# Reading an Interface: A Nanobody Against a Bifunctional RNase H/Acid Phosphatase

The target is the bifunctional RNase H/acid phosphatase from Pseudomonadota, and the binder is a nanobody.

Target sequence: MPRLFLVRHAEPATSWGGEALDPGLSDLGREQAEAAAKSLSAIGNLAVVSSPMLRCRETAAPYAALRGVAPRIEPRVSEVVAPASVQDRRNWLRETFPWDDGVVRRQWNDVAEDLRAWREACGAALREMTTDTVVFTHFIAINAIVSAASKSAETIVFRPAHCSITELELASTGLRVVRLGGEMRSADVR

Starting binder sequence: QVQLQESGGGLVQAGGSLRLSCAASGHTSGVYLRGWFRQAPGKEREFVGAILRLNGETSYADSVKDRFTISRDNAKNTVYLEMNNLKPEDTAVYYCAAGESVTLDNLAESTYAYWGQGTQVTVSS

A model of the two together, with the target as the first chain:
Amino acid sequence: MPRLFLVRHAEPATSWGGEALDPGLSDLGREQAEAAAKSLSAIGNLAVVSSPMLRCRETAAPYAALRGVAPRIEPRVSEVVAPASVQDRRNWLRETFPWDDGVVRRQWNDVAEDLRAWREACGAALREMTTDTVVFTHFIAINAIVSAASKSAETIVFRPAHCSITELELASTGLRVVRLGGEMRSADVR
Amino acid sequence: QVQLQESGGGLVQAGGSLRLSCAASGHTSGVYLRGWFRQAPGKEREFVGAILRLNGETSYADSVKDRFTISRDNAKNTVYLEMNNLKPEDTAVYYCAAGESVTLDNLAESTYAYWGQGTQVTVSS
């Protein structure tokens, strides 16, 4: 049975005054990615899959280099996309996927159908894996996968920290959560 | 660093009902398993039931199955034990417990890192 490891990307760079929409890692993020590579090497020789977003690809790079492989890019584990009509993406995320302590979570049955389809696509990408694999992805995608695997209706079931490692197992009956990665204390998800 | 506070214990007649609460406070972000145990005078502490934070799945000891219900309120970090059709043999100190496991595969006391002080439930005949 394949063991699957979901890694939330390291801390992204903060941009001011018109930087690209897809930032890479901060200096702290690069340190986090190097530490994650050591942790993953202790786990084993894993196939490497990454979200197409730069912060995920840069987080994957140190481990991929140790393994001597190029990460496979999997668009289905990319960042959740707000509707084109949304002007304030941060506000949309907080309304759609509330994650603060003490706040009632939204339910998957209460969000737009295209988000439920996106959640299914995240899960499908993992169910197609045939070997032990590390997947570099995002806060919301990890929750979409974990909530589905644990049969939770809640959109946010935990708050994975940057470079935390969540372990799943792909059994004949589907994805099973083995261990959740360490959680963040900050309410700012980016 | 997780603190658990039970409430709702007391004296009740046989056939009656009680609802216990267990509020968790402190650094609760890694708590995914919540359990109830009980200890009657002169007996070892025994498992009553447990609930998972992630999906609300429950497990119960055979002795309380169909009479006791565990529920949770994740926003309040609180779990509840509803005890119906109480019997004198349900008399015990009830403890809530918390752990980091994400499954119900192992419900032994060793899987729970945090324990409440206990609340007395007395069922009179």

Every structure described here, and the direction of every change in binding, was computed and has not been confirmed by measurement.

## 1. Y32M

The first candidate carried one replacement in the binder's CDR1, Y32M (residues are counted straight along each chain). It was predicted to bind far more weakly, so the starting design stayed the best design so far. Y32 had packed against the target's L180 and hydrogen-bonded to its E183. M32 kept the packing but lost the hydrogen bond, probably because its side chain has no hydroxyl. Contacts made by the binder's R53 and V102 disappeared too.

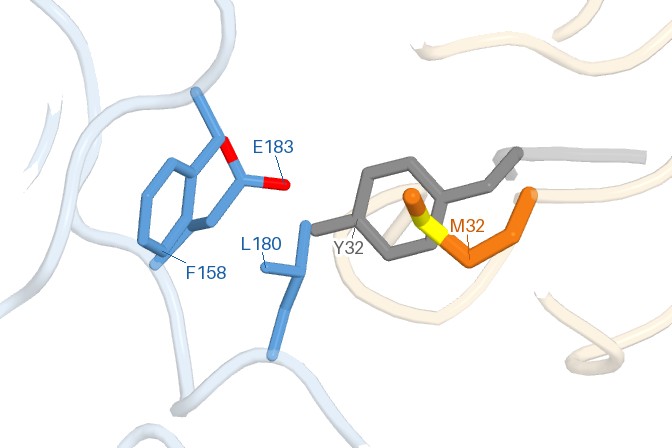
Close-up of Y32M, with the old side chain in gray, the new one in orange and the target's F158, L180 and E183 in blue. In every panel, a dashed line is a polar contact in that particular model; the text counts only contacts that most of the models share.

## 2. D105S

In CDR3, D105S replaced an acidic side chain with a small neutral one. Predicted affinity was far lower, and the replacement was dropped. D105 had made only marginal contact with the target's R176, and S105 made no lasting contact at all. Losing a negative charge near an arginine may have mattered, but so slight a contact does not fully explain so large a drop.

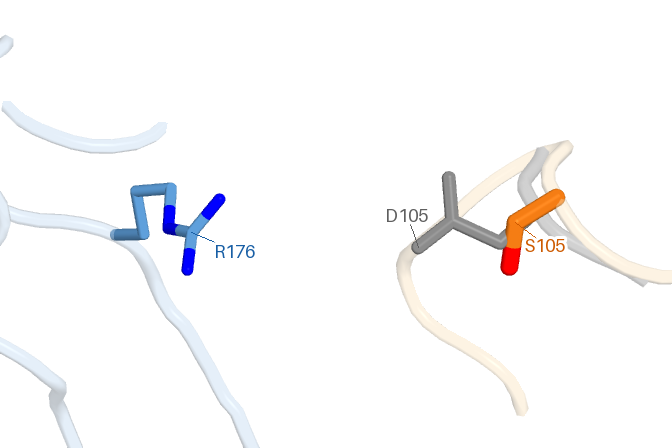
Close-up of D105S beside the target's R176.

## 3. S29F, Y32W, L54V

This candidate combined two CDR1 replacements, S29F and Y32W, with L54V in CDR2. The modelled interaction got far stronger, and all three were carried forward in the new best design so far.

The binder settled in a shifted pose. S29 had touched only E183, whereas F29 packed among W99, R105, I156, F158 and R159. W32 gave up the tyrosine's hydrogen bond to E183, but packed on V146, S150, V157 and L180 and hydrogen-bonded through its side chain to the backbone of V157. V54 kept the backbone hydrogen bond to S152 with less packing than L54. R53 exchanged its salt bridge with E183 for one with E154, though it now lay near the like-charged R105. The larger aromatic surface in CDR1 probably helped, but the three replacements were not separated.

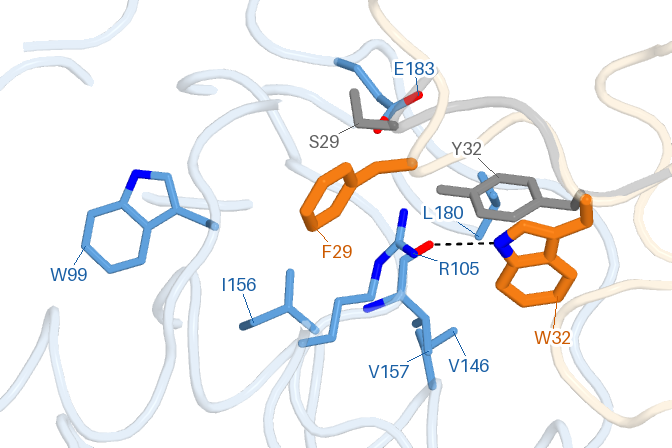
Close-up of S29F and Y32W, with the old binder laid onto the new pose, near the target's W99, R105, V146, I156, V157, L180 and E183.

## 4. G26S, R53E, V102M

Here G26S in CDR1, R53E in CDR2 and V102M in CDR3 were tried together. The candidate was predicted to bind far more weakly, and none was kept. The model gave no trustworthy placement for the new side chains. Before, R53 had paired with the target's E154, V102 had packed on V177, V178 and L180, and G26 had lain at the edge, near D101. R53E would set a negative charge near E154, a likely source of repulsion, but the trial cannot apportion the loss.

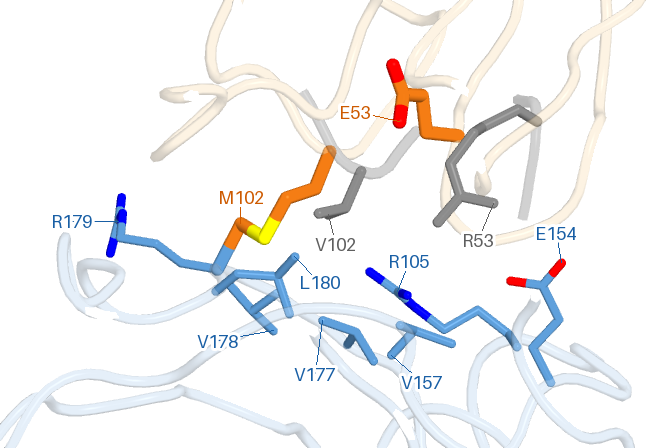
Close-up of V102M and R53E near the target's R105, E154, V157, V177, V178, R179 and L180.

## 5. W32F

W32F exchanged one aromatic side chain in CDR1 for a smaller one. Predicted affinity fell a long way, so W32 remained. The pose shifted: F32 packed on F158, L180 and E183, no longer reaching V146, S150 or V157, and the side-chain hydrogen bond to the backbone of V157 was gone. Phenylalanine has no polar group to make such a bond, which probably contributed. F29 also lost W99 and R105. An aromatic ring alone, it seems, was not enough here.

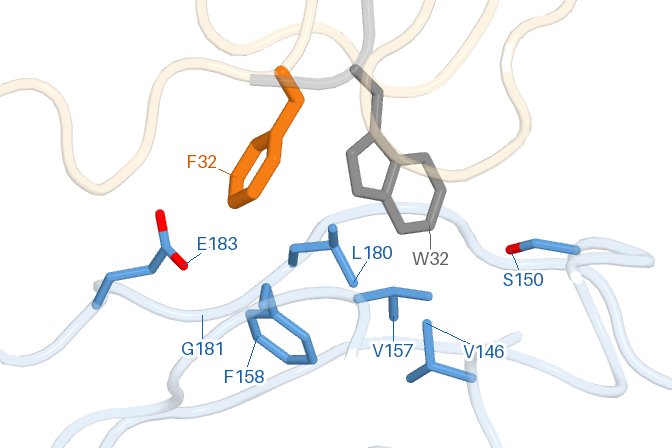
Close-up of W32F near the target's V146, S150, V157, F158, L180, G181 and E183.

## 6. F29E, G30Y, N55A

Two neighbouring CDR1 replacements, F29E and G30Y, were joined by N55A in CDR2. The modelled interaction became far weaker, and the best design so far was unchanged. No reliable pose emerged. What stood to be lost was F29's broad packing, a hydrogen bond from G30's backbone to E183, and one from N55's side chain to the backbone of S150. Alanine cannot make that last bond, but this candidate does not show which replacement did the most harm.

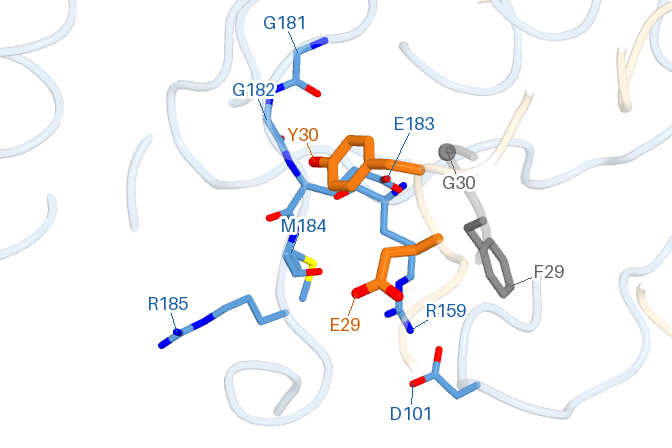
Close-up of F29E and G30Y, laid onto the earlier design's pose, near the target's D101, R159, G181, G182, E183, M184 and R185.

## 7. F29R

This time position 29 was changed alone, from phenylalanine to arginine. The candidate was predicted to bind far more weakly, and F29 stayed. The model could no longer place the binder with confidence. F29 had sat among W99, I156 and F158, with R105 and R159 close by. Arginine brings a positive charge to a spot that already has two, so repulsion is a reasonable inference.

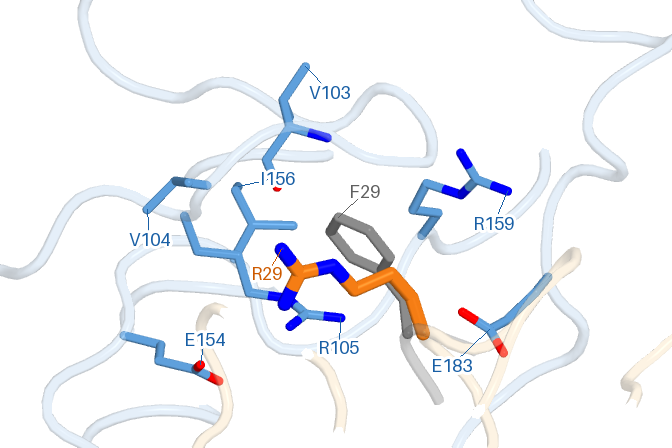
Close-up of F29R, laid onto the earlier design's pose, near the target's V103, V104, R105, E154, I156, R159 and E183.

## 8. N55T

N55T, in CDR2, traded one small polar side chain for another. Even so, predicted affinity was far lower, and N55 was retained. The asparagine had hydrogen-bonded to the backbone of S150; T55 merely packed against that residue. Threonine's shorter side chain, lacking an amide, probably could not replace the bond. Two other hydrogen bonds also vanished: V54's backbone to S152, and framework residue N74 to E154.

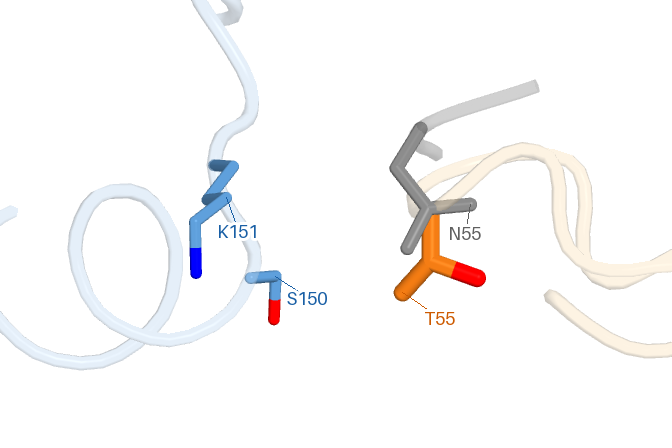
Close-up of N55T near the target's S150 and K151.

## 9. F29S, V54L, N106S

F29S in CDR1, V54L in CDR2 and N106S in CDR3 came next, the first two restoring residues of the starting design. The modelled interaction was much weaker, and none was adopted. The pose shifted again. S29 made only marginal contact with E183, while L54 packed more widely than V54, on V146, S150, V157 and L180. Position 106 had no lasting contact before or after. Serine is too small and polar to replace phenylalanine's packing, which may explain part of the loss, though the replacements were not tested apart.

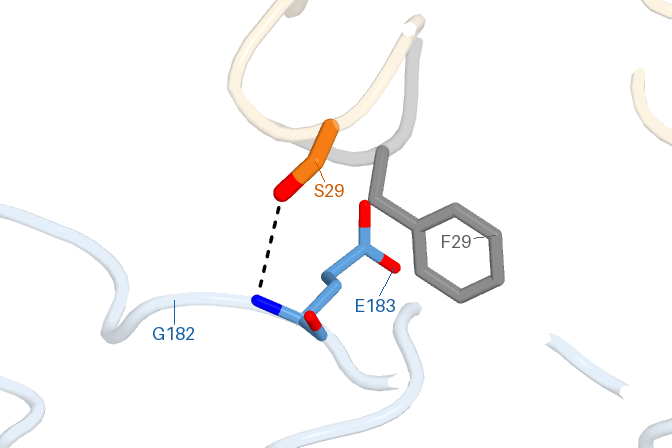
Close-up of F29S, with the old binder laid onto the new pose, near the target's G182 and E183.

## 10. F29S, G30S, T111G

F29S returned, now with G30S beside it and T111G in CDR3. The candidate was predicted to bind far more weakly and was set aside. Its pose could not be trusted. F29's packing and the hydrogen bond from G30's backbone to E183 were both at stake, while T111 had made no lasting contact. Lost hydrophobic packing at position 29 is again a plausible factor, but not an isolated one.

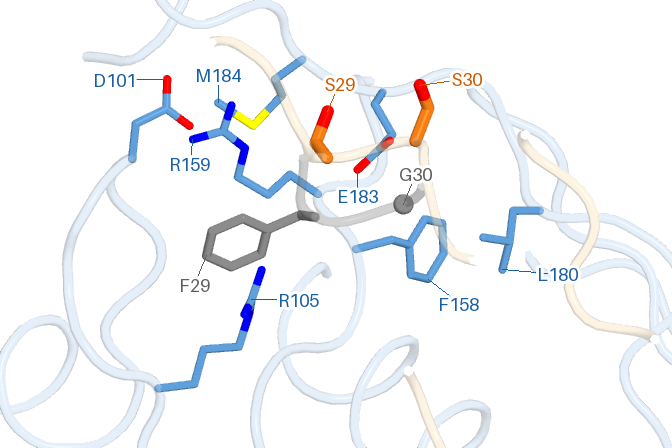
Close-up of F29S and G30S, laid onto the earlier design's pose, near the target's D101, R105, F158, R159, L180, E183 and M184.

## 11. V54Q

V54Q put a longer, polar side chain in CDR2. Predicted affinity dropped sharply, so V54 was kept. The backbone hydrogen bond to S152 survived, as it can when only the side chain changes. The packing did not: V54 had rested on V157, whereas Q54 lay against S152. Glutamine's polar end was probably a poor substitute for valine's hydrophobic surface.

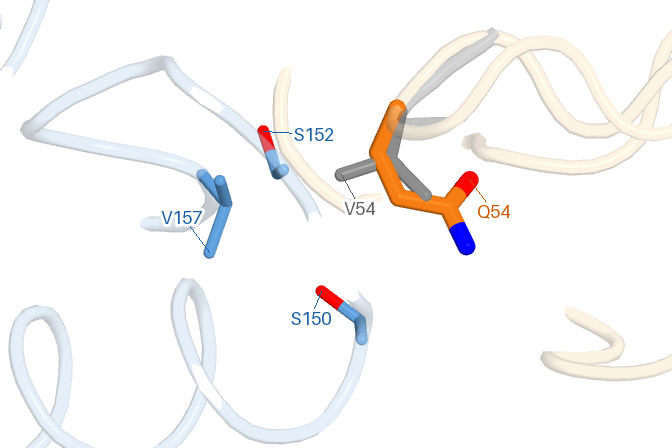
Close-up of V54Q near the target's S150, S152 and V157.

## 12. V102W

In CDR3, V102W replaced a compact side chain with a very bulky one. The modelled interaction became far weaker, and V102 stayed in place. V102 had packed on V177, V178 and L180; with W102, no dependable pose was found. Tryptophan is hydrophobic too, so the likelier difficulty was its size.

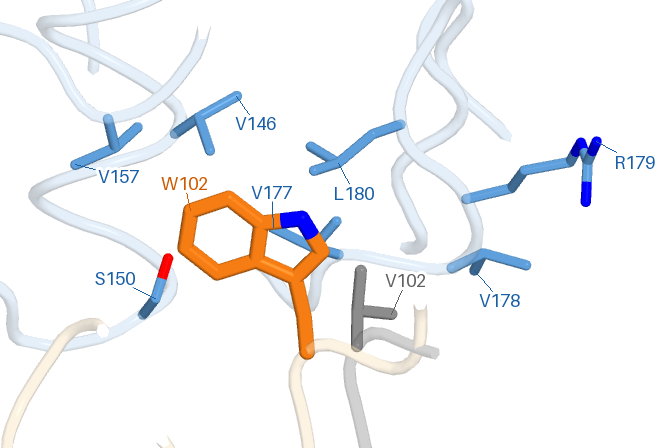
Close-up of V102W near the target's V146, S150, V157, V177, V178, R179 and L180.

## 13. F29H

F29H kept a ring at position 29 but made it polar. The candidate was predicted to bind far more weakly, and the best design so far kept F29. No confident arrangement replaced the former packing on W99, R105, I156, F158 and R159. Histidine's ring is less hydrophobic and can carry a positive charge, an unpromising trait beside two arginines.

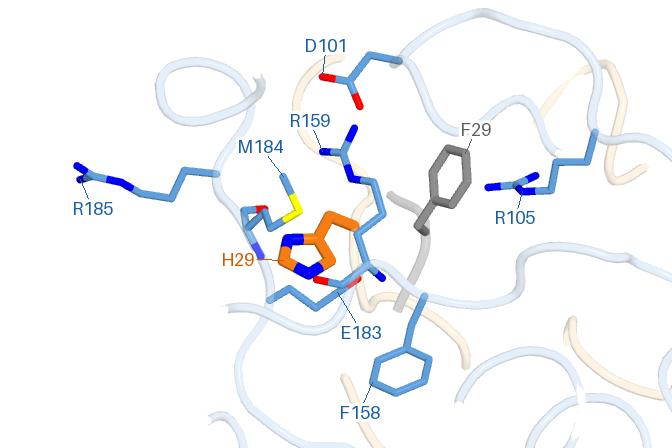
Close-up of F29H, laid onto the earlier design's pose, near the target's D101, R105, F158, R159, E183, M184 and R185.

## 14. G30R

G30R gave a CDR1 glycine a long, charged side chain. Predicted affinity was far lower, and G30 was retained. Yet R30 packed on L180 and E183 and hydrogen-bonded to the backbone of G181. What went missing was the hydrogen bond from residue 30's own backbone to E183. The contacts alone do not explain the result; perhaps the bulky side chain disturbed a place that suited glycine.

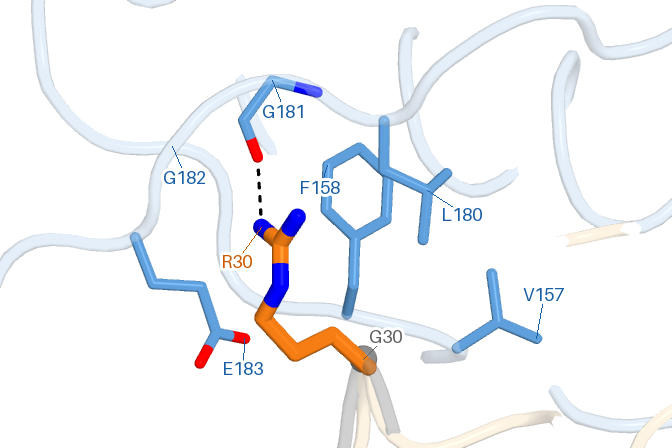
Close-up of G30R near the target's V157, F158, L180, G181, G182 and E183.

## 15. F29R, V54E, N55E

F29R was tried again, with V54E and N55E adding two negative charges in CDR2. The modelled interaction was far weaker, and nothing was carried forward. None of the three new side chains had a trustworthy position. F29R had already failed alone, and the acidic pair did not rescue it. Charge in place of V54's hydrophobic contact was probably unhelpful, but its own share is unknown.

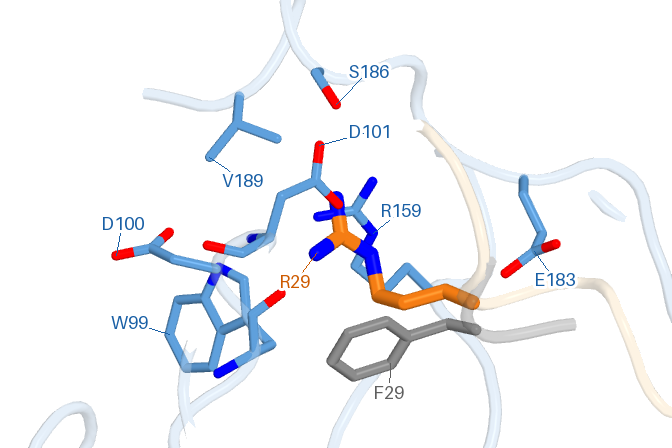
Close-up of F29R, laid onto the earlier design's pose, near the target's W99, D100, D101, R159, E183, S186 and V189.

## 16. F29L

F29L exchanged the aromatic ring for a smaller, branched hydrophobic side chain. The candidate was predicted to bind more tightly, a plain gain, and L29 entered the best design so far. L29 packed on R105, V157, F158 and R159, giving up W99 and I156. R53 also no longer lay close to the like-charged R105. Leucine probably kept the hydrophobic character this spot favors while fitting it better.

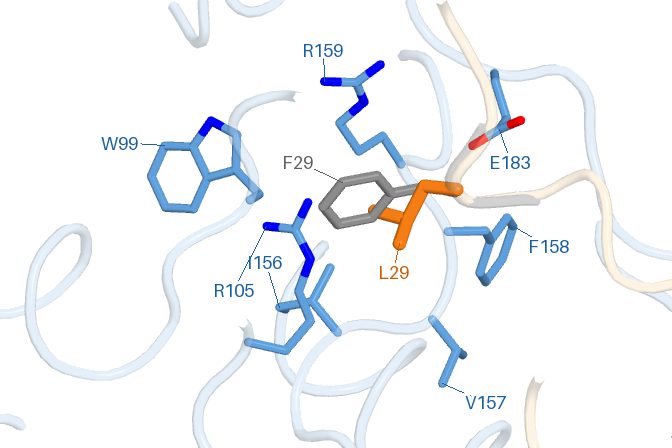
Close-up of F29L near the target's W99, R105, I156, V157, F158, R159 and E183.

## 17. R53Y

R53Y removed a positive charge from CDR2. Predicted affinity was much lower, and R53 was kept. The arginine had formed a salt bridge with E154 and a side-chain hydrogen bond to the backbone of V157; Y53 held no lasting contact with the target. A neutral tyrosine cannot form a salt bridge, the likeliest reason for the loss.

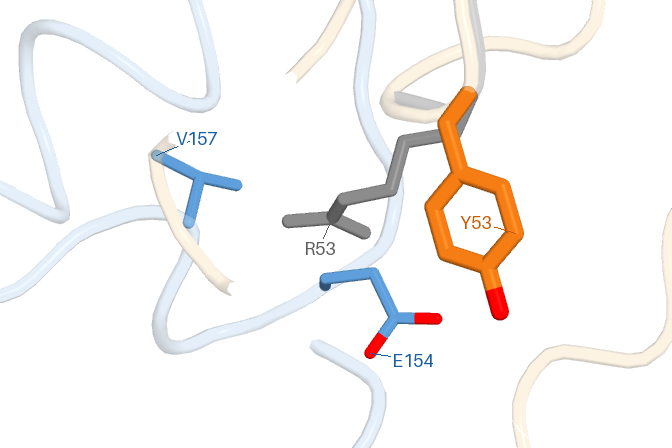
Close-up of R53Y near the target's E154 and V157.

## 18. L29S, W32R, N106S

L29S and W32R changed both CDR1 anchors, alongside N106S in CDR3. The candidate was predicted to bind far more weakly, and the best design so far stood. The model offered no reliable pose to replace L29's packing or W32's contacts with V146, S150, V157 and L180. N106 had touched nothing lastingly. Two hydrophobic side chains became polar or charged together, which probably hurt, though their shares cannot be separated.

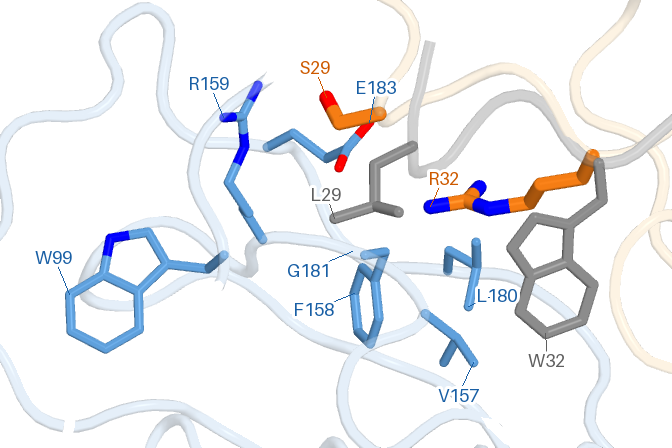
Close-up of L29S and W32R, laid onto the earlier design's pose, near the target's W99, V157, F158, R159, L180, G181 and E183.

## The final design

The overall best was the candidate from trial 16, which differs from the start by S29L, Y32W and L54V and was predicted to bind far more tightly.

Final binder sequence: QVQLQESGGGLVQAGGSLRLSCAASGHTLGVWLRGWFRQAPGKEREFVGAILRVNGETSYADSVKDRFTISRDNAKNTVYLEMNNLKPEDTAVYYCAAGESVTLDNLAESTYAYWGQGTQVTVSS

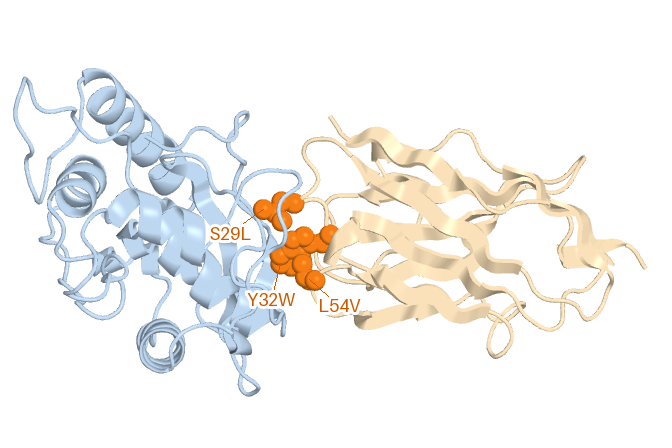
The whole final complex, with the target in pale blue, the binder in pale orange and the side chains that differ from the start as orange spheres.

## What this target wants from a binder

The predictions favor a hydrophobic CDR1 anchored against V157, F158 and L180. At position 29, leucine did best, ahead of phenylalanine. Arginine and histidine failed alone; serine and glutamate failed only in combinations. At position 32, tryptophan offers both broad packing and a side-chain hydrogen bond. Phenylalanine was not enough, and arginine failed in company.

Position 30 favors glycine, whose backbone bonds to E183. Arginine failed there alone, while tyrosine and serine were tried only with other replacements.

In CDR2, position 53 wants a positive charge for E154: tyrosine lost the contact, and glutamate failed within a group. Position 54 favors a compact hydrophobic side chain over glutamine, although valine and leucine were never compared in isolation. Position 55 favors asparagine, which reaches the backbone of S150; threonine did not, and alanine and glutamate failed in mixed candidates.

In CDR3, position 102 suits a small hydrophobic side chain against V177, V178 and L180. Tryptophan was probably too large, and methionine's own effect is unclear. D105 also seems worth keeping, though it was tested only in the starting design and its contacts say little about why.

Above all, the predictions advise against polar or extra positive side chains near R105 and R159, and against giving up the hydrogen bonds to the target's backbone. New contacts are no guarantee either: G30R gained several and was still predicted to bind far more weakly.